Client: The target is a TonB C-terminal domain-containing protein from an Oxalobacteraceae bacterium, possibly just one domain of it. The site is mostly strands, with adjoining helices and loops.

Target sequence: MFGSVDQDIGVTMYIDSWRQKVERNGNMNYRPSAPDGAREDPVVTVSIRSDGSVEEIAIVRSSGLPEIDNAVRRIVGLYARYGAFPPDLARRYDVIEIRRIWRFDDKLRIREEMR

Starting nanobody: QVQLVESGGGLVQPGGSLRLSCAASGSNVSTTSMGWYRQAPGKQRELVAHIRIIGRTNYADSVKGRFTISRDNAKNTVYLQMNSLKPEDTAVYYCNEGTLVYGKDGNLIPVEYLSWGQGTQVTVSS

Folding the sequences together gives this model.
């Protein structure tokens, strides 16, 4: 398992589906009035259980602006549950951790870290 | 920039104990999943122990009951207490930061954003 950021296509597809939902919700419901300038894009881990419920939201790197960090929590919480894992995935996994950069420009964009 | 620095390795007799430390900088050990992996010569690197953001821990079957992972948020450090060491535990031990998928059978699969330390050698021999 070492070094395999995985190649399980079911996990990749679930994460992408989750990302699309979060971006839609953020773009429909978030109205940031962020000033231009040097602020950090927050790095966030959202842990999703196999039933689609959220196990944890961790701000790995704060934006430095409470408005932005609170928006992350609000946007994730717009769903009571995300989609349950499809049966194949649910048989194998209980929790998926999704760690992403949340970029709040003209709209919310969720991006992988460059590592 | 995340940096992970392992220490505490060494030569120890079978049945002995060692405590490994992983000092982190550039990240916060309380807000990320952390793990210890090991790699013996000629083998693939394997998960030894893992601590989730919520504090729940998982262990490889080969080390359950002998090894304990913990973290100290004030020192931004993750530990691996290794007791009852066996020659089979000989390896380079690596600290890791990243995300995992947790299997129903207790298997853990790395997903993304792995940061690795340089490793510390543990040698268990008579």
């Amino acid at each position: 398992m070492f070094g395999s950021v995985d190649q399980d296509i079911g996990v990749t597809m679930y994460i992408d589906s989750w990302r699309q939902k979060v971006e839609r919700n953020g773009n429909m419901n978030y109205r940031p009035s962020a000033p231009d300038g040097a602020r950090e894009d927050p790095v966030v881990t959202v842990s999703i259980r196999s039933d689609g419920s959220v196990e944890e939201i961790a701000i790995v790197r704060s934006s430095g602006l409470p408005e932005i960090d609170n928006a992350v929590r609000r946007i994730v919480g717009l769903y009571a549950r995300y989609g349950a894992f499809p049966p194949d995935l649910a048989r194998r996994y209980d929790v998926i951790e999704i760690r992403r950069i949340w970029r709040f420009d003209d709209k919310l964009r969720i991006r992988e870290e460059m590592r | 920039q995340v940096q992970l620095v392992e220490s505490g390795g060494g030569l120890v007799q079978p049945g002995g104990s060692l405590r490994l430390s992983c000092a982190a900088s550039g990240s916060n050990v309380s807000t990320t999943s952390m793990g210890w992996y090991r790699q013996a010569p000629g083998k693939q690197r394997e998960l030894v122990a893992h601590i989730r953001i919520i504090g729940r821990t998982n262990y490889a079957d080969s080390v359950k009951g002998r090894f304990t992972i913990s973290r100290d948020n004030a020192k931004n450090t993750v530990y691996l207490q290794m007791n009852s060491l066996k020659p089979e535990d000989t390896a380079v031990y690596y600290c890791n930061e990243g995300t995992l998928v947790y299997g129903k059978d207790g298997n853990l699969i790395p997903v993304e954003y792995l940061s690795w330390g340089q490793g510390t050698q543990v040698t268990v021999s008579s």

Consultant: Structures and outcomes here are all computed, and no experiment supports them. Numbering runs sequentially along each chain, without an antibody scheme. Each variant is compared with the template, meaning the best design so far.

Client: What does Y113→L in the binder's CDR3 do?

Consultant: It scores level with the template and is not kept. Tyrosine only grazes target R115, and leucine only grazes target G3. Binder I109 and P110 gain contacts with target V5, without evident benefit.

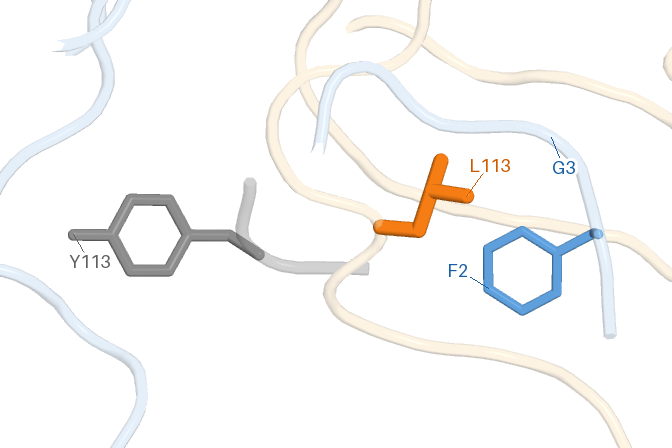
Y113→L near target F2 and G3, with the old binder overlaid on the new pose, the old side chain gray, the new one orange and target residues blue. Each close-up shows one of several predicted models, with close polar atoms joined by dashes; a bond that most other predictions lack is treated as absent in the text.

Client: And P110→M, in the same loop?

Consultant: This is predicted to be tolerated, but proline stays. Methionine turns glancing contacts into packing against target V5 and D8. Binder T99 and V101 lose their packing on target E97 and V11 respectively, which may cancel the gain.

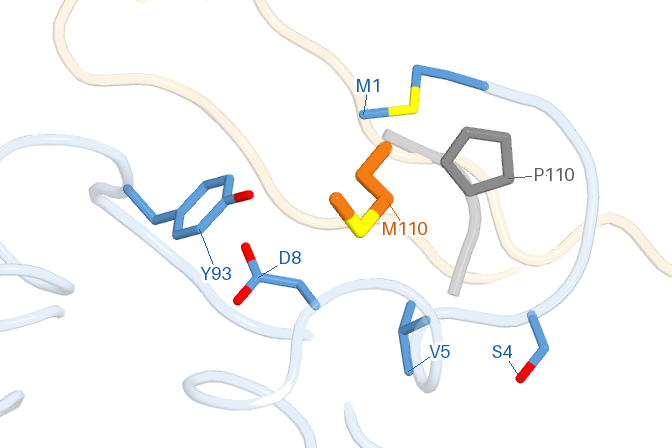
P110→M beside target S4, V5 and D8.

Client: How does R52→K in CDR2 fare?

Consultant: It is expected to reduce affinity. Arginine forms a salt bridge with target E55, whereas lysine cannot be placed reliably. Positive charge alone seems insufficient, perhaps because the bridge needs arginine's reach and broad hydrogen-bonding group.

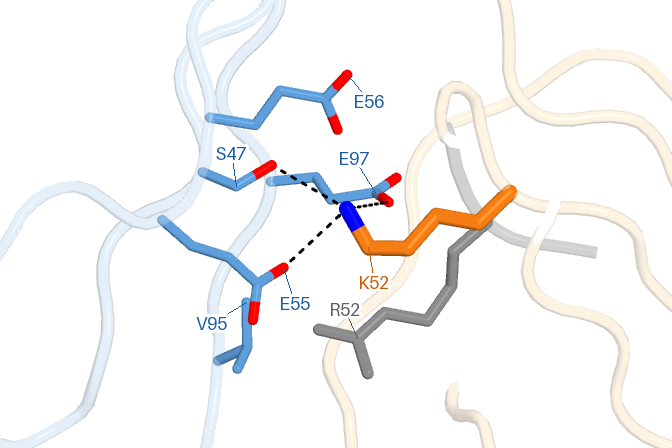
R52→K with target E55, E56 and E97.

Client: What about V101→L in CDR3?

Consultant: Predicted affinity is essentially unchanged, so valine remains. Both side chains rest against target V11, Y93 and I96. This hydrophobic patch apparently accepts an extra carbon without rewarding it.

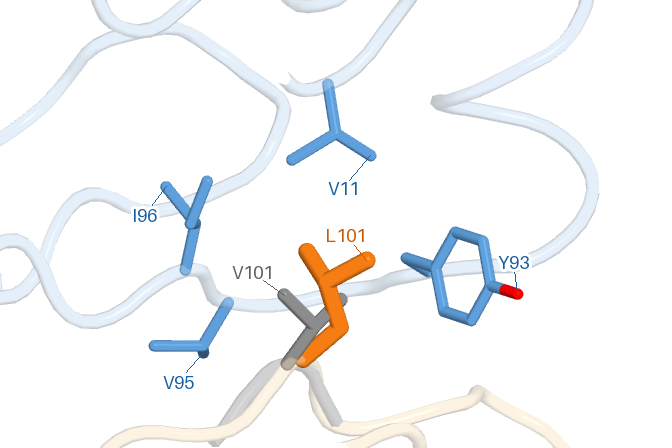
V101→L among target V11, Y93 and I96.

Client: And its neighbor, L100→P?

Consultant: The variant scores about the same and is not adopted. Leucine's backbone hydrogen-bonds with target E97, while proline, which has no backbone NH, hardly meets that residue. The contacts do not explain why the loss costs so little.

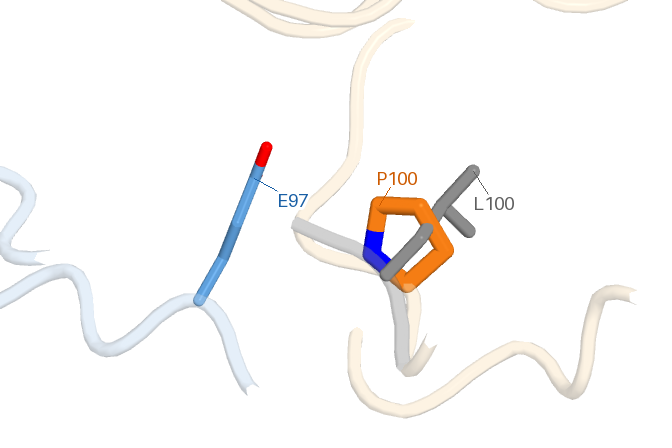
L100→P next to target E97.

Client: What happens with L114→Y, late in CDR3?

Consultant: It scores above the template and takes its place. Leucine has no stable target contact here. Tyrosine lies against target R99 and E113 and hydrogen-bonds to the R99 backbone, so the added contact plausibly accounts for the gain.

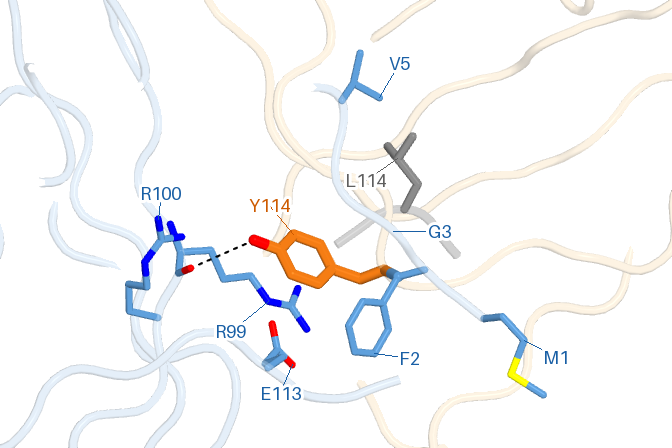
L114→Y with target R99, R100 and E113.

Client: Then what does Y114→F do?

Consultant: Removing the hydroxyl is predicted to be tolerated, though the template keeps tyrosine. Phenylalanine loses the hydrogen bond but still sits against target R99 and E113, suggesting that the bond is dispensable.

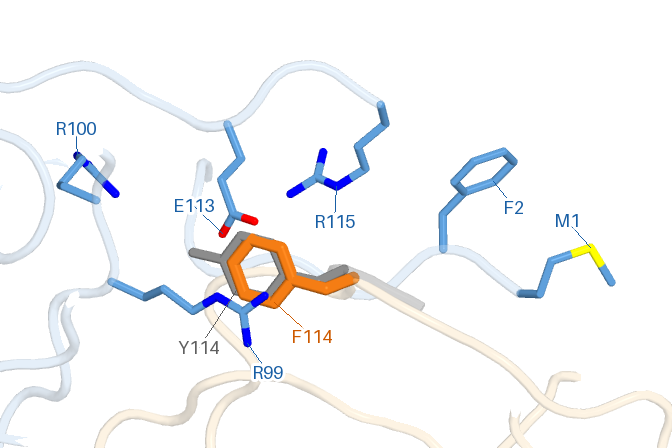
Y114→F near target R99 and E113.

Client: How about E97→Q, at the base of the binder's CDR3?

Consultant: No real change in affinity is expected, and glutamate stays. Its salt bridge with target R99 becomes a hydrogen bond, so a neutral polar partner appears to serve about as well.

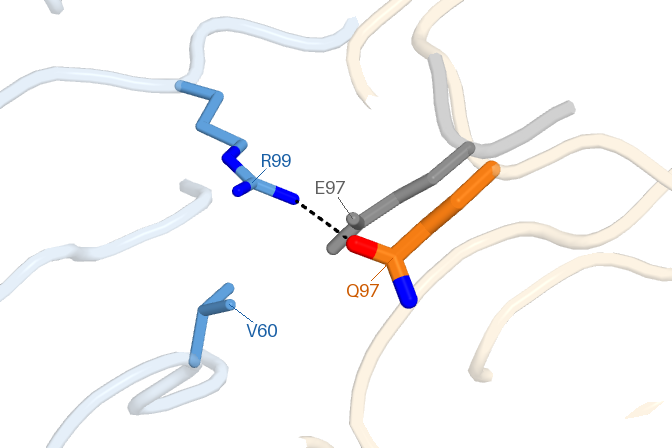
Binder E97→Q with target V60 and R99.

Client: What comes of R52→F in CDR2?

Consultant: This replacement is predicted to be severely damaging. The salt bridge to target E55 goes, and the ring's placement is uncertain. A nonpolar aromatic probably suits this acidic surface poorly.

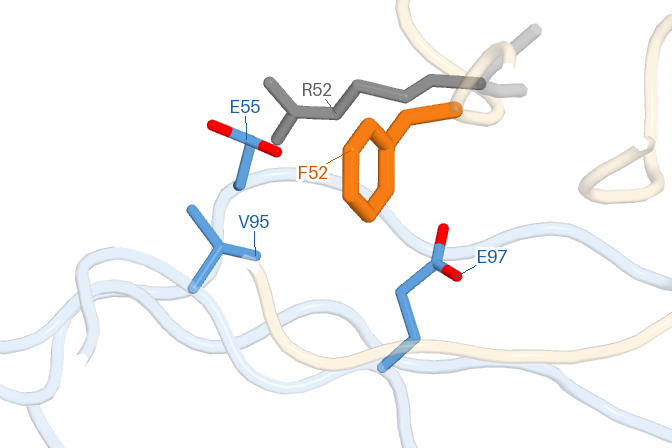
R52→F near target E55, V95 and E97.

Client: And S115→P, at the end of CDR3?

Consultant: It scores on a par with the template, which stands. Neither residue holds a target contact. Elsewhere, binder Y113 and Y114 gain contacts with target R99, while binder T99, L100 and K104 each lose one, possibly an even trade.

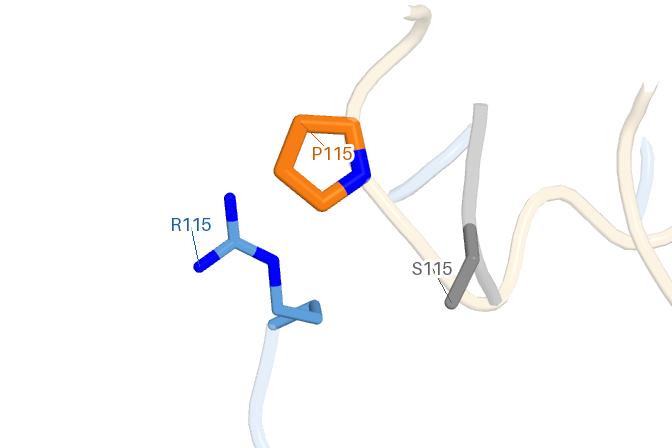
S115→P near target R115, with the old binder overlaid on the new pose.

Client: What does R52→L give?

Consultant: The variant scores below the template. Leucine gives up the bridge to target E55 and merely brushes target E97, to which binder Y102 also loses its hydrogen bond. Binder R56 now pairs with target E55, but apparently cannot make up the difference. R52 stays.

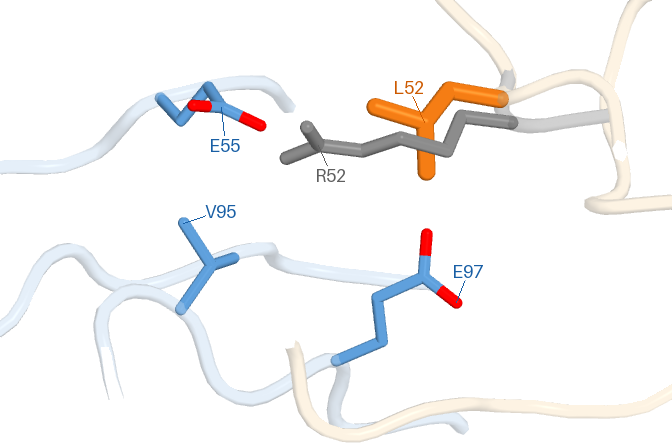
R52→L beside target E55, V95 and E97.

Client: How does V111→L in CDR3 compare?

Consultant: It is expected to enhance affinity and is carried forward. Valine lightly touches target V5 and I15, while leucine lightly touches target V11, I15, I96 and E97. The longer side chain may fit this largely hydrophobic area better, though such faint contacts leave the reason uncertain.

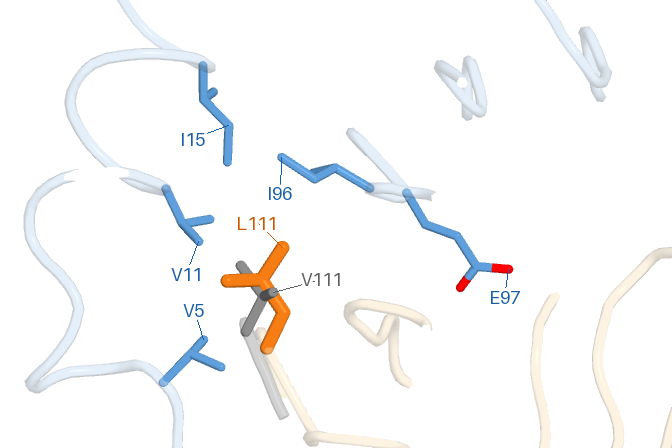
V111→L among target V5, V11, I15, I96 and E97.

Client: And D105→G, in the middle of that loop?

Consultant: The prediction is neutral, so aspartate remains. Neither residue engages the target consistently, which fits a position away from the interface.

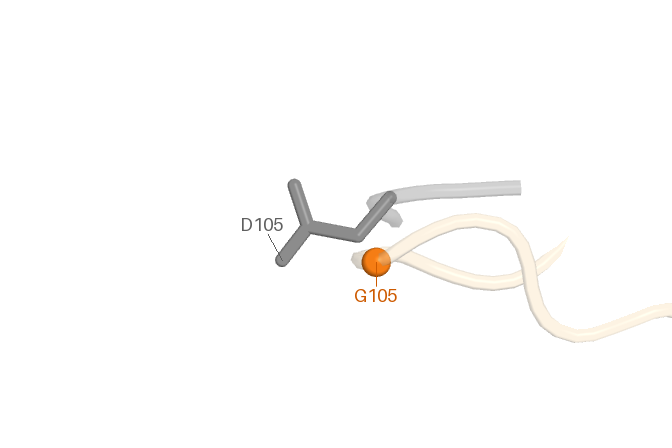
D105→G, with no target residue close enough to draw.

Client: What about L100→F in CDR3?

Consultant: It is predicted to be highly advantageous and becomes the template. Phenylalanine keeps leucine's backbone hydrogen bonds with target E97. Elsewhere, binder T31 in CDR1 gains packing against target I59, and binder K104 loses a backbone hydrogen bond with target R92. The ring might influence how the loop sits, but the contacts do not explain so large a gain.

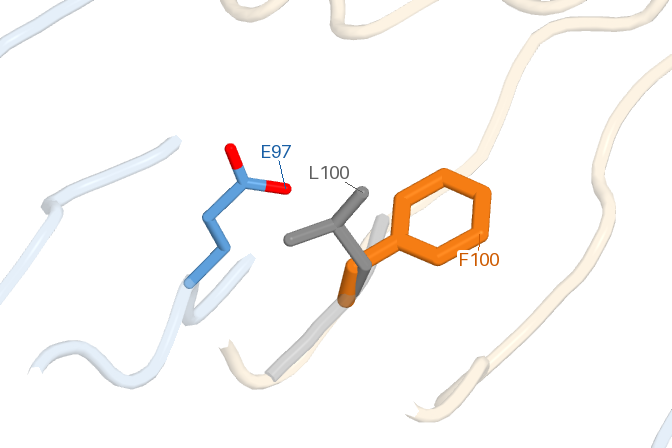
L100→F beside target E97.

Client: How does Y114→L do on this template?

Consultant: It scores about even, and tyrosine is retained. Tyrosine here meets target R99 and E113, while leucine meets only R99. Binder E97 also loses its salt bridge to target R99, and binder T99 its packing on target E97. Unlike before, leucine now reaches the target, so tyrosine's advantage may depend on the surrounding loop.

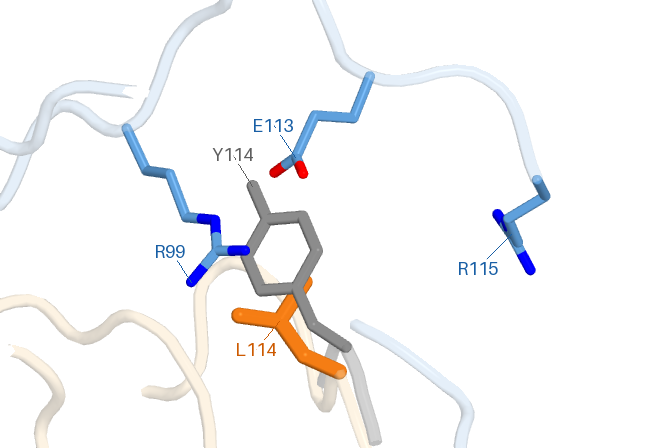
Y114→L with target R99, E113 and R115.

Client: Which design is best overall?

Consultant: The one carrying L100→F/V111→L/L114→Y. It scores far above the starting nanobody, and its interface is predicted with confidence.

Final sequence: QVQLVESGGGLVQPGGSLRLSCAASGSNVSTTSMGWYRQAPGKQRELVAHIRIIGRTNYADSVKGRFTISRDNAKNTVYLQMNSLKPEDTAVYYCNEGTFVYGKDGNLIPLEYYSWGQGTQVTVSS

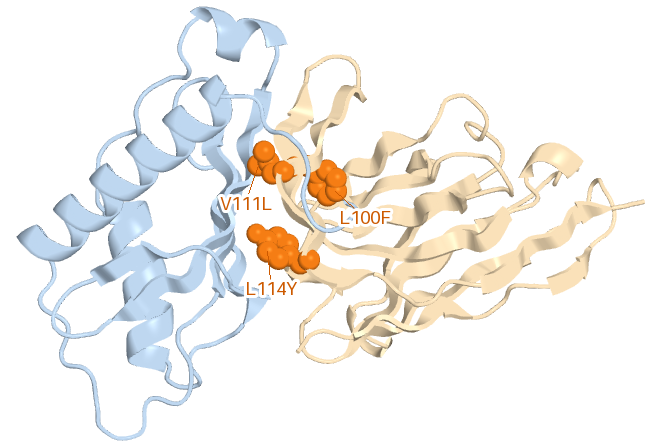
The final complex, with the target pale blue, the binder pale orange and the L100→F/V111→L/L114→Y side chains as orange spheres.

Client: So what does this target want from a binder?

Consultant: The predictions favor a CDR3 that pairs with the target's strand, using the backbones of binder F100 and Y102 against target D94, V95 and E97. Phenylalanine is the best residue tried at binder position 100, for unclear reasons. At 101, either valine or leucine covers the hydrophobic patch of target V11, Y93 and I96. Leucine is preferred to valine at 111, where it contacts target Q7 in the final model. An aromatic at 114 reaches target R99 and E113, although leucine does about as well in the final loop. At binder 97, either glutamate or glutamine can partner target R99.

Binder I53 and I54 pack around target E56, binder S33 hydrogen-bonds to target E97, and binder K104 bridges to target D94, but no variant tests those positions. The clearest preference is for arginine at binder 52, facing target E55. The predictions argue against lysine or leucine there, and most strongly against phenylalanine.